Researcher: The target is a DUF4440 domain-containing protein: MTTTDQRPVPSGTSTSSLAPQDPRSVEQLVAPVARRAVEIVRDMRPENSLSRLVTPEVGQHLARRAALTRRLRASTGYAPTRQLEVTGVRICVVNARTVEASCVLREPDRARFLAMRWELRHSGWRVTVLEIG

The starting binder is a nanobody, numbered sequentially along its chain: EVQLVESGGGVVQPGRSLRLSCAASGFTFSDYFMHWVRQAPGKGLEWIGNILSGGFTIYNPSLKSLVTISRDDSTNTLYLQMNSLRAEDTAIYYCARGSGAGFYGPGGYAYWGKGTLVTVSS

Computed backbone of the complex, before any changes:
Amino acid sequence: MTTTDQRPVPSGTSTSSLAPQDPRSVEQLVAPVARRAVEIVRDMRPENSLSRLVTPEVGQHLARRAALTRRLRASTGYAPTRQLEVTGVRICVVNARTVEASCVLREPDRARFLAMRWELRHSGWRVTVLEIG
Amino acid sequence: EVQLVESGGGVVQPGRSLRLSCAASGFTFSDYFMHWVRQAPGKGLEWIGNILSGGFTIYNPSLKSLVTISRDDSTNTLYLQMNSLRAEDTAIYYCARGSGAGFYGPGGYAYWGKGTLVTVSS
């Protein structure tokens, strides 16, 4: 095997080497959690699949949105796109226990934002605010 | 009660700059993500960008070279700076408060201002 992956490395990051409590370790979680949150809302992923990474309040909001999607599908035949690209991940370390994060959600005919607040709890980092535009 | 009041709109010539303000009251401003959204005549809502509690901004990629969002948590005020205005920037501009505990459906905002009209006209 001769291939060396020479992708550009974002400035200041190899977040896989960071201690779990280091707020910069959140960066690697943003895109996977964003994808899963969107999939939950689209009713394409179990509502509890983020239960270890979100607060109960965020989980309940995701569940309510998934239920709305199910109702819309039942009444109109609406089917959300399965396509999603998560790009433009950025974080802002607010303090040792709080990180805010954002990304762009690209769908076939639109781009939306996703924003998160992560807070360090005794059980690890948790999403305490999640907004999809 | 939550209130958001936009101001600073008006008639401006193409190529000029304009700064809009949004005065917020009835909630702890610094706890919330804040947004700017616009609606041009006959069109749907277009998200401009947001600013997170820590001052970090996210912009609609099609507008990011033209706009800057800022906030002053000491005066509970959100700002939108727009530069190099064009006729297609004519719209009603709204500020909106994001959810502090989650999100709502498409559009995602619980509270909106009444908007301020910007007309770009020679």
């Amino acid at each position: 095997m001769t291939t060396t992956d020479q992708r550009p490395v974002p400035s200041g990051t190899s977040t896989s080497s960071l201690a779990p409590q280091d707020p910069r370790s959140v960066e690697q979680l943003v895109a996977p959690v964003a994808r899963r949150a969107v999939e939950i809302v689209r009713d394409m992923r179990p509502e509890n699949s983020l239960s270890r990474l979100v607060t109960p309040e965020v989980g309940q909001h995701l569940a309510r949105r998934a239920a709305l999607t199910r109702r819309l599908r039942a009444s109109t035949g609406y089917a959300p796109t399965r396509q999603l690209e998560v790009t433009g991940v950025r974080i802002c370390v607010v303090n040792a226990r709080t990180v805010e994060a954002s990304c762009v959600l690209r769908e076939p005919d639109r781009a939306r934002f996703l924003a998160m607040r992560w807070e360090l709890r005794h059980s690890g980092w948790r999403v305490t605010v999640l907004e999809i535009g | 009660e939550v209130q958001l009041v936009e101001s600073g709109g008006g008639v401006v010539q193409p190529g000029r700059s304009l700064r809009l303000s949004c005065a917020a009251s009835g909630f702890t401003f610094s706890d919330y993500f804040m947004h700017w959204v616009r609606q041009a005549p006959g069109k749907g809502l277009e998200w401009i960008g947001n600013i997170l509690s820590g001052g970090f901004t996210i912009y609609n990629p099609s507008l990011k070279s033209l706009v800057t969002i800022s906030r002053d948590d000491s005066t509970n005020t959100l700002y939108l700076q727009m530069n190099s205005l064009r006729a297609e920037d004519t719209a009603i501009y709204y500020c909106a408060r994001g959810s502090g505990a989650g999100f709502y459906g498409p559009g995602g905002y619980a509270y909106w201002g009444k908007g301020t009209l910007v007309t770009v006209s020679s």

Modeller: Every structure and change in binding here is computed, not measured.

Researcher: Does Gly54Glu, in the nanobody's CDR2, make a better binder than our starting reference?

Modeller: No, it is predicted to be a poorer binder. Neither design has a reliable placement on the target, so contacts cannot explain the result.

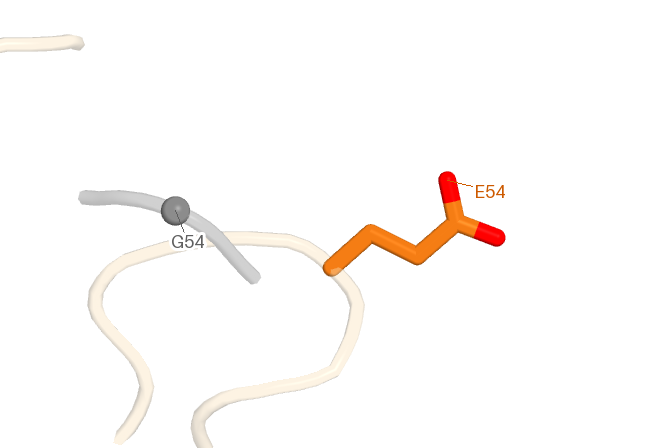
Gly54Glu, with the old binder overlaid on the new pose: old side chains are gray, new ones orange and target residues blue, though none is near enough to appear here. In every panel, a dashed line is a polar contact in that particular model; the text follows the consensus of the predictions, so the two can differ.

Researcher: Is Ala101Asn, in the binder's CDR3, harmful or helpful to the complex?

Modeller: Neither; it is roughly neutral in the prediction, and the reference stays. The pose is uncertain with either the methyl group or the polar amide.

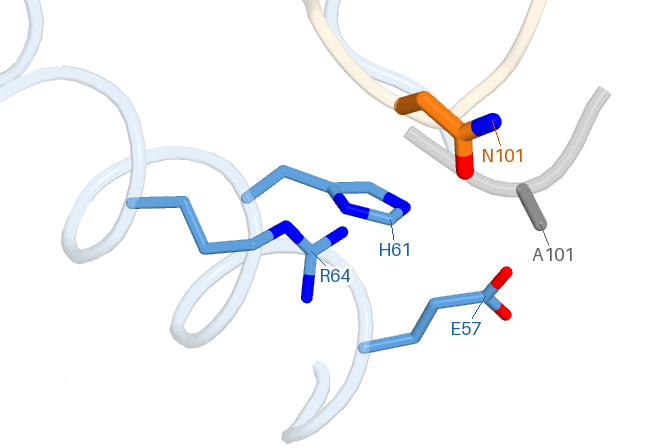
Binder Ala101Asn near target Glu57, His61 and Arg64, with the old binder overlaid on the new pose.

Researcher: Should the Gly54Asp mutant bind worse than the reference?

Modeller: Yes, it is expected to bind worse. Both acidic replacements fare poorly here, but there is still no dependable pose to show why.

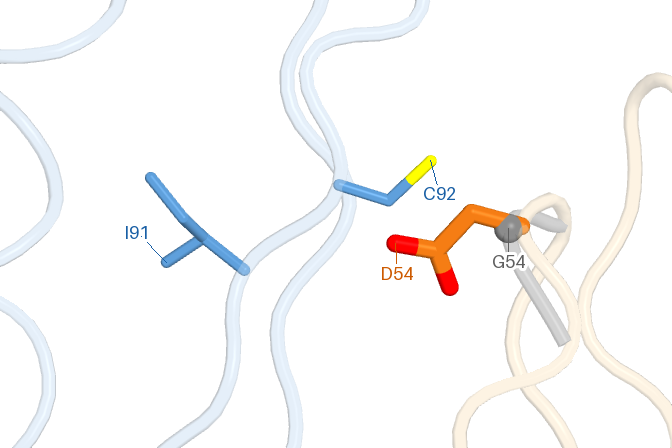
Gly54Asp near target Ile91 and Cys92, with the old binder overlaid on the new pose.

Researcher: Is the Gly98Tyr mutant, in CDR3, a better binder?

Modeller: Yes, it is predicted to be better, and it becomes the reference. The binder now has a defined pose, with Tyr98 against target Phe113 and Glu131. The ring plausibly supplies a docking surface that glycine cannot.

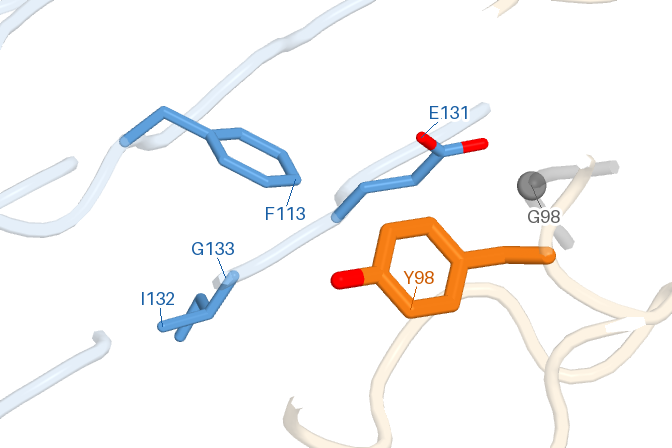
Gly98Tyr with target Phe113, Glu131, Ile132 and Gly133.

Researcher: Does Ser53Gly, in CDR2, help or harm the complex?

Modeller: It is very harmful in the prediction. Ser53 hydrogen-bonds to target Glu100 and Arg117 and also makes a backbone hydrogen bond to Glu100. With glycine the pose becomes uncertain, perhaps because the hydroxyl is gone and the loop is more flexible.

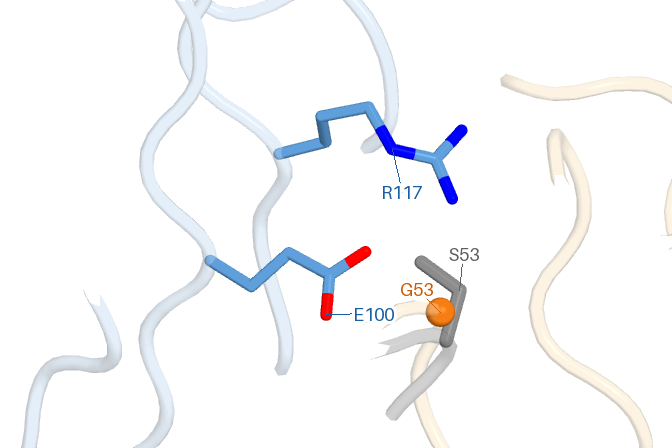
Ser53Gly with target Glu100 and Arg117.

Researcher: Should Leu52Met, next door in CDR2, weaken binding?

Modeller: No, predicted binding improves, and this is the new reference. Leu52 rests on target Glu100 and Ala101, whereas Met52 reaches Arg90, Cys92, Ala101 and Ser102. An unbranched, flexible chain may fit better across these strands. The gain comes although binder His35 loses its hydrogen bond to target Glu131, while binder Phe33 trades target Met116 and Arg117 for Ala101.

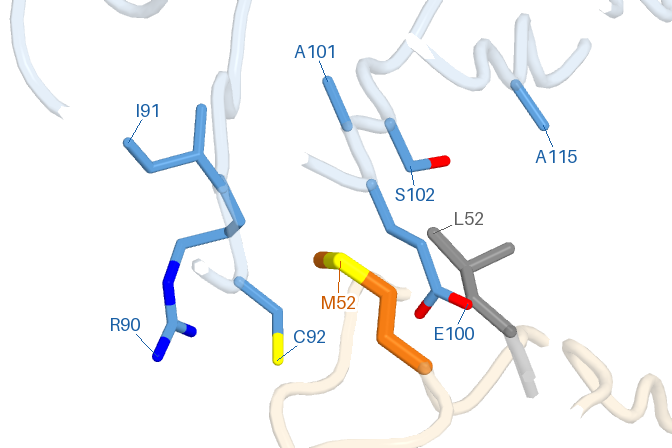
Leu52Met with target Arg90, Cys92, Glu100, Ala101 and Ser102.

Researcher: Do Asp31Tyr in CDR1, Thr57Ala in CDR2 and Gly100Phe in CDR3 together make a better binder?

Modeller: Yes, a far better one by prediction, and all three enter the reference. Asp31 only grazes target Glu100 and Arg117, while Tyr31 lies against Arg117 and makes a backbone hydrogen bond to it. Ala57 keeps threonine's backbone hydrogen bond to target Arg90, and Phe100 packs against target Val129, which glycine hardly reaches. The pose also shifts: binder Phe33 leaves target Ala101 for Met116 and Glu131, and binder His35 regains its bond to Glu131. With so much changing at once, no single replacement can take the credit.

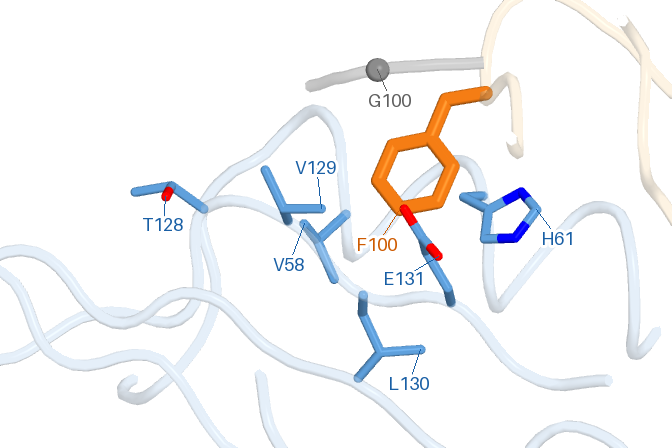
Gly100Phe near target His61, Val129 and Glu131, with the old binder overlaid on the new pose.

Researcher: Is Tyr98Thr harmful or helpful?

Modeller: Very harmful, as modelled. In the current reference, Tyr98 hydrogen-bonds to the target's helical residues His61 and Arg65 and lies against His61 and Glu131. Threonine touches target Phe113 and bonds to Glu131 but misses the helix. The pose moves, undoing the contacts that binder Phe33 and His35 have just gained. Threonine is probably too short to link helix and strand.

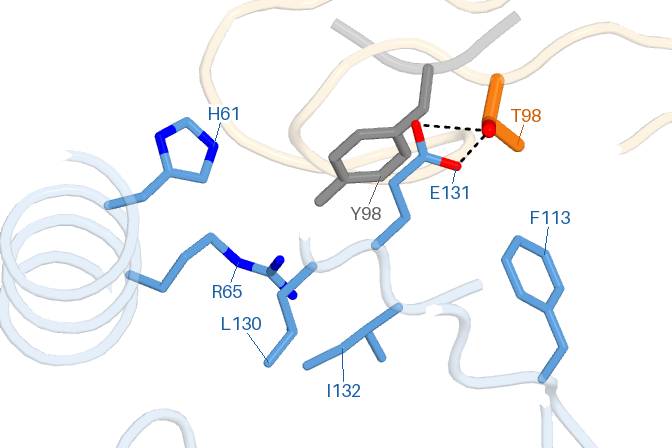
Tyr98Thr with target His61, Arg65, Phe113 and Glu131.

Researcher: Should the His35Gln mutant, in CDR1, bind worse than the reference?

Modeller: Yes, it is expected to bind far worse. His35 sits against target Phe113 and hydrogen-bonds to Glu131, and with glutamine no reliable pose remains. An amide can hydrogen-bond too, so the shape and rigidity of the ring may be what matters.

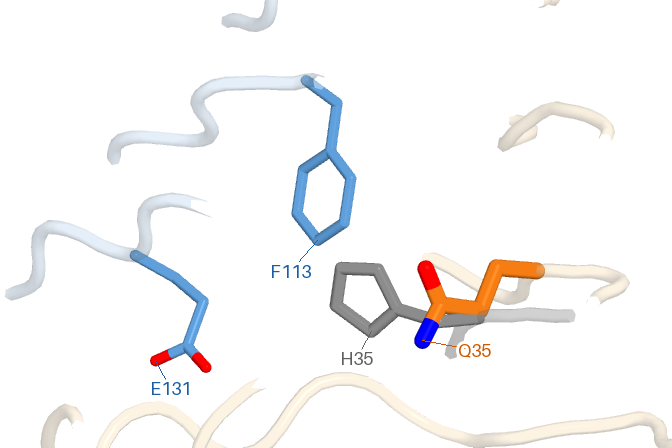
His35Gln with target Phe113 and Glu131.

Researcher: Is a mutant combining Phe33Tyr, Met52Leu and Phe100Glu, one in each CDR, a better binder?

Modeller: No, it is predicted to be far poorer, and its placement is uncertain. In the reference, Phe33 contacts target Glu100, Ala115, Met116 and Glu131, Met52 covers target Arg90 and Glu100 through Ser102, and Phe100 meets target Val129. An added hydroxyl, a branched chain or a new negative charge could each disturb that packing, but their effects cannot be separated.

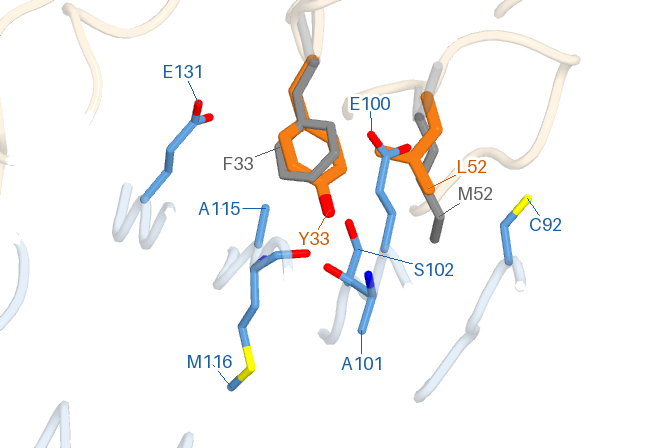
Phe33Tyr and Met52Leu near target Glu100, Ser102, Ala115 and Met116, with the mutant overlaid on the earlier pose.

Researcher: Does Gly54Arg harm or help the complex?

Modeller: It helps in the prediction and joins the reference. Glycine only brushes target Cys92 and Glu100, whereas arginine lies along Cys92 and Val94. Binder Tyr98 gains target Phe113 and loses His61, and binder Phe56 loses target Ile91. The long side chain probably adds useful packing. Nearby target Glu100 might also favor a positive charge over the earlier acids, though those mutants have a different background and no trustworthy pose.

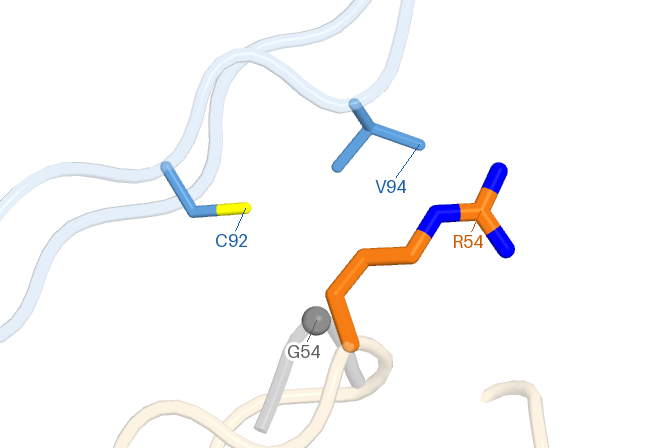
Gly54Arg with target Cys92 and Val94.

Researcher: Should Ala57Lys bind worse than this reference?

Modeller: Yes, far worse by prediction. Alanine's backbone hydrogen bond to target Arg90 disappears, and lysine scarcely touches that residue. The binder shifts: its Ile58 gains target Val104, but its Asn50, Met52 and Arg54 lose contacts with target Ser102, Arg90 and Cys92, respectively. Since threonine and alanine both keep the backbone bond, lysine's length or its positive charge beside an arginine is the likely problem.

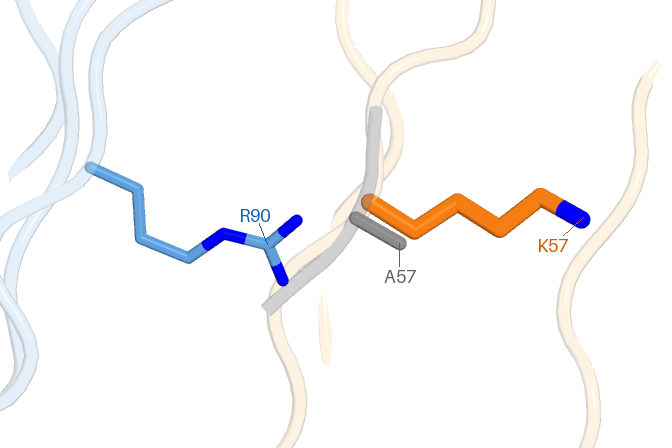
Ala57Lys with target Arg90.

Researcher: Does Phe33Ile, in CDR1, give a better binder?

Modeller: No, predicted binding is much weaker. Phenylalanine spans target Glu100, Ala115, Met116 and Glu131, while isoleucine keeps only Glu100. Binder His35 loses its bond to target Glu131 and binder Met52 loses target Ser102, although binder Phe100 picks up target Val129. Being hydrophobic is apparently not enough here.

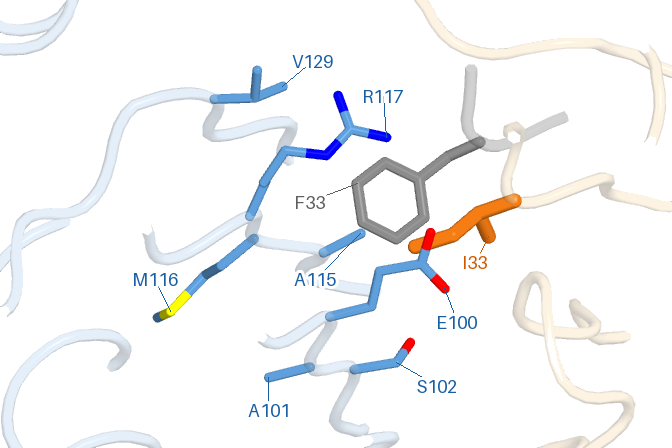
Phe33Ile with target Glu100, Ala115, Met116 and Val129.

Researcher: Is Phe33Ser helpful or harmful?

Modeller: The computed effect is very harmful, and the binder no longer has a clear pose. Small, polar serine presumably cannot fill the space that the ring occupies against the target's strands.

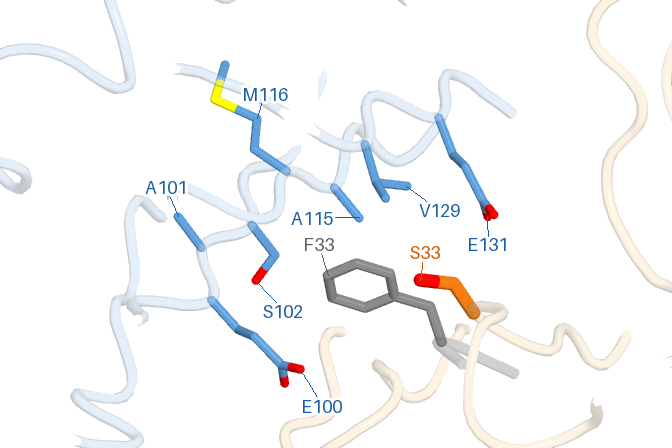
Phe33Ser with target Glu100, Ala115, Met116 and Glu131.

Researcher: Should Ser53Leu, combined with Tyr98Phe and Tyr109Val in CDR3, weaken binding?

Modeller: Yes, the predicted loss is large. Leu53 keeps the backbone bond to target Glu100 and packs against it and Val94, but lacks serine's other hydrogen bond. Phe98 keeps target Phe113 while losing Glu131 and Gly133. Binder position 109 has no lasting contact either way. Other CDR3 residues gain contacts, but binder Phe33, Trp47 and Met52 lose target Glu131, Val104 and Ser102, respectively. The hydroxyls missing at 53 and 98 may matter, though this mutant isolates neither.

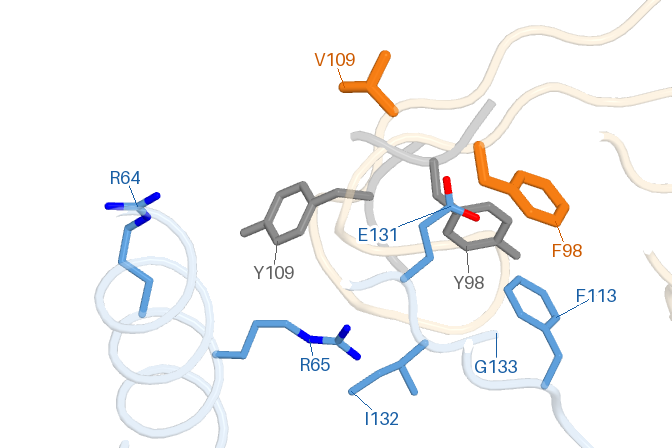
Tyr98Phe and Tyr109Val with target Arg65, Phe113, Glu131 and Gly133.

Researcher: Is the Phe56Leu mutant, in CDR2, a better binder?

Modeller: No, the two are predicted to be on par, so the reference keeps Phe56. Phenylalanine touches target Arg90 and Cys92, and leucine only Arg90. That suggests the ring and its Cys92 contact are dispensable.

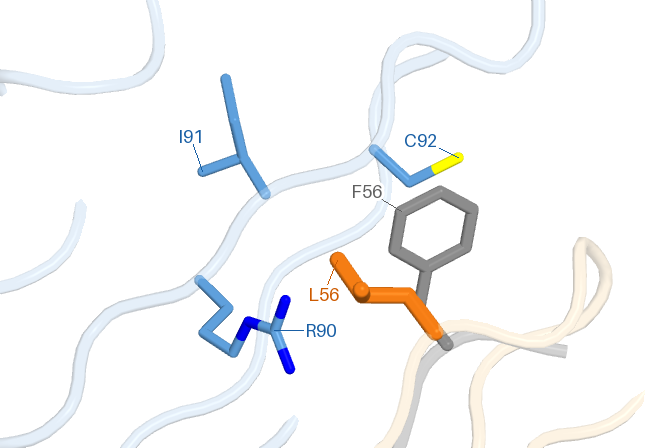
Phe56Leu with target Arg90, Ile91 and Cys92.

Researcher: Does reverting the binder with Phe100Gly help or harm?

Modeller: Neither; modelled binding is about the same, and the reference stands. Phe100 now rests on target His61 and Arg65, while glycine makes no stable contact. This packing seems to add little, hinting that the earlier triple mutant owes more to its other replacements, though the background has since changed.

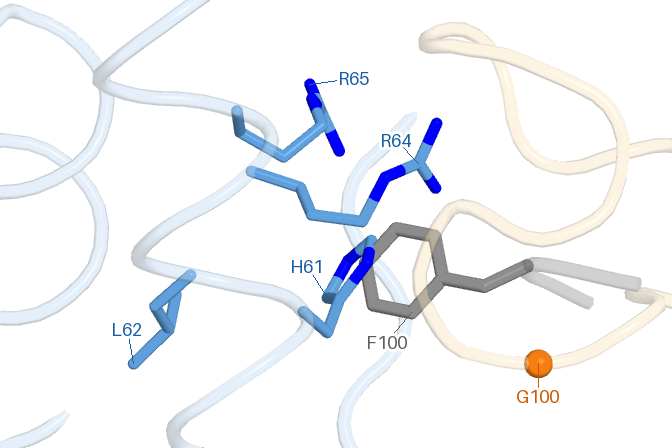
Phe100Gly with target His61, Leu62, Arg64 and Arg65.

Researcher: Should Phe33Arg bind worse than the reference?

Modeller: Yes, it is expected to bind far worse. Arginine forms a salt bridge with target Glu100, hydrogen-bonds to the backbone of target Ala101 and keeps Ala115, but gives up Met116 and Glu131. Binder Trp47 loses target Val104, and binder Asn50 and Met52 lose target Ser102, while binder Pro61 gains target Ala111. The new polar bonds apparently cannot make up for the ring's fit and the contacts around it.

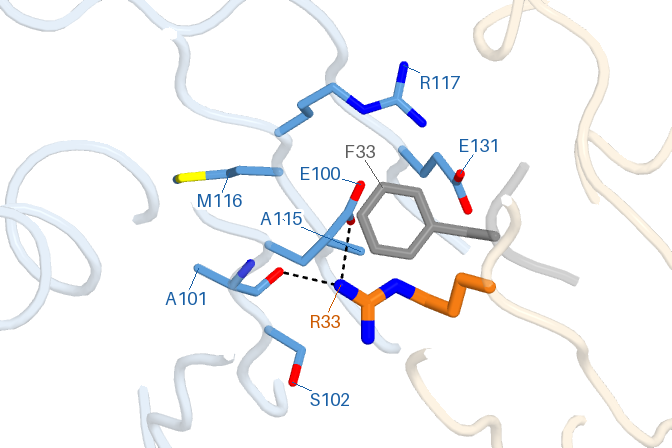
Phe33Arg with target Glu100, Ala101, Ala115, Met116 and Glu131.

Researcher: Which design is best overall?

Modeller: The one carrying Asp31Tyr, Leu52Met, Gly54Arg, Thr57Ala, Gly98Tyr and Gly100Phe. It is predicted to bind far better than the start, with a confidently modelled interface: EVQLVESGGGVVQPGRSLRLSCAASGFTFSYYFMHWVRQAPGKGLEWIGNIMSRGFAIYNPSLKSLVTISRDDSTNTLYLQMNSLRAEDTAIYYCARYSFAGFYGPGGYAYWGKGTLVTVSS

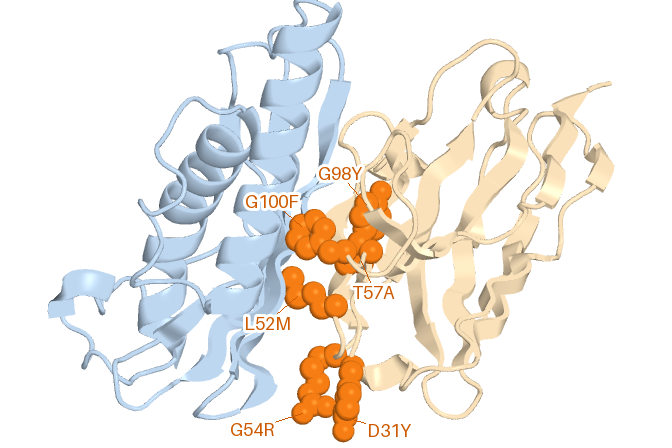
The whole final complex, with the target pale blue, the binder pale orange and side chains that differ from the start as orange spheres.

Researcher: What does this target want from a binder?

Modeller: The predictions favor broad packing across its strands, secured by hydrogen bonds. In CDR1, that means phenylalanine at 33 and histidine at 35, which meets target Phe113 and Glu131. Binder Tyr31 adds contact with target Arg117, though its own contribution is unknown. In CDR3, they favor tyrosine at 98, also against target Phe113 and Glu131.

In CDR2, they favor flexible methionine at 52, serine at 53 to bond with target Glu100, arginine at 54 along target Cys92 and Val94, and a small residue at 57 that preserves the backbone bond to target Arg90. Binder Trp47, Asn50, Ile58, Pro61 and Tyr104 also make contact, but no mutant probes them. Binder positions 56 and 100 look more tolerant.

The predictions argue against isoleucine, serine or arginine at binder position 33, glutamine at 35, glycine at 53, acids at 54, lysine at 57 and threonine at 98. Even a new salt bridge appears to be a poor trade for the central aromatic packing.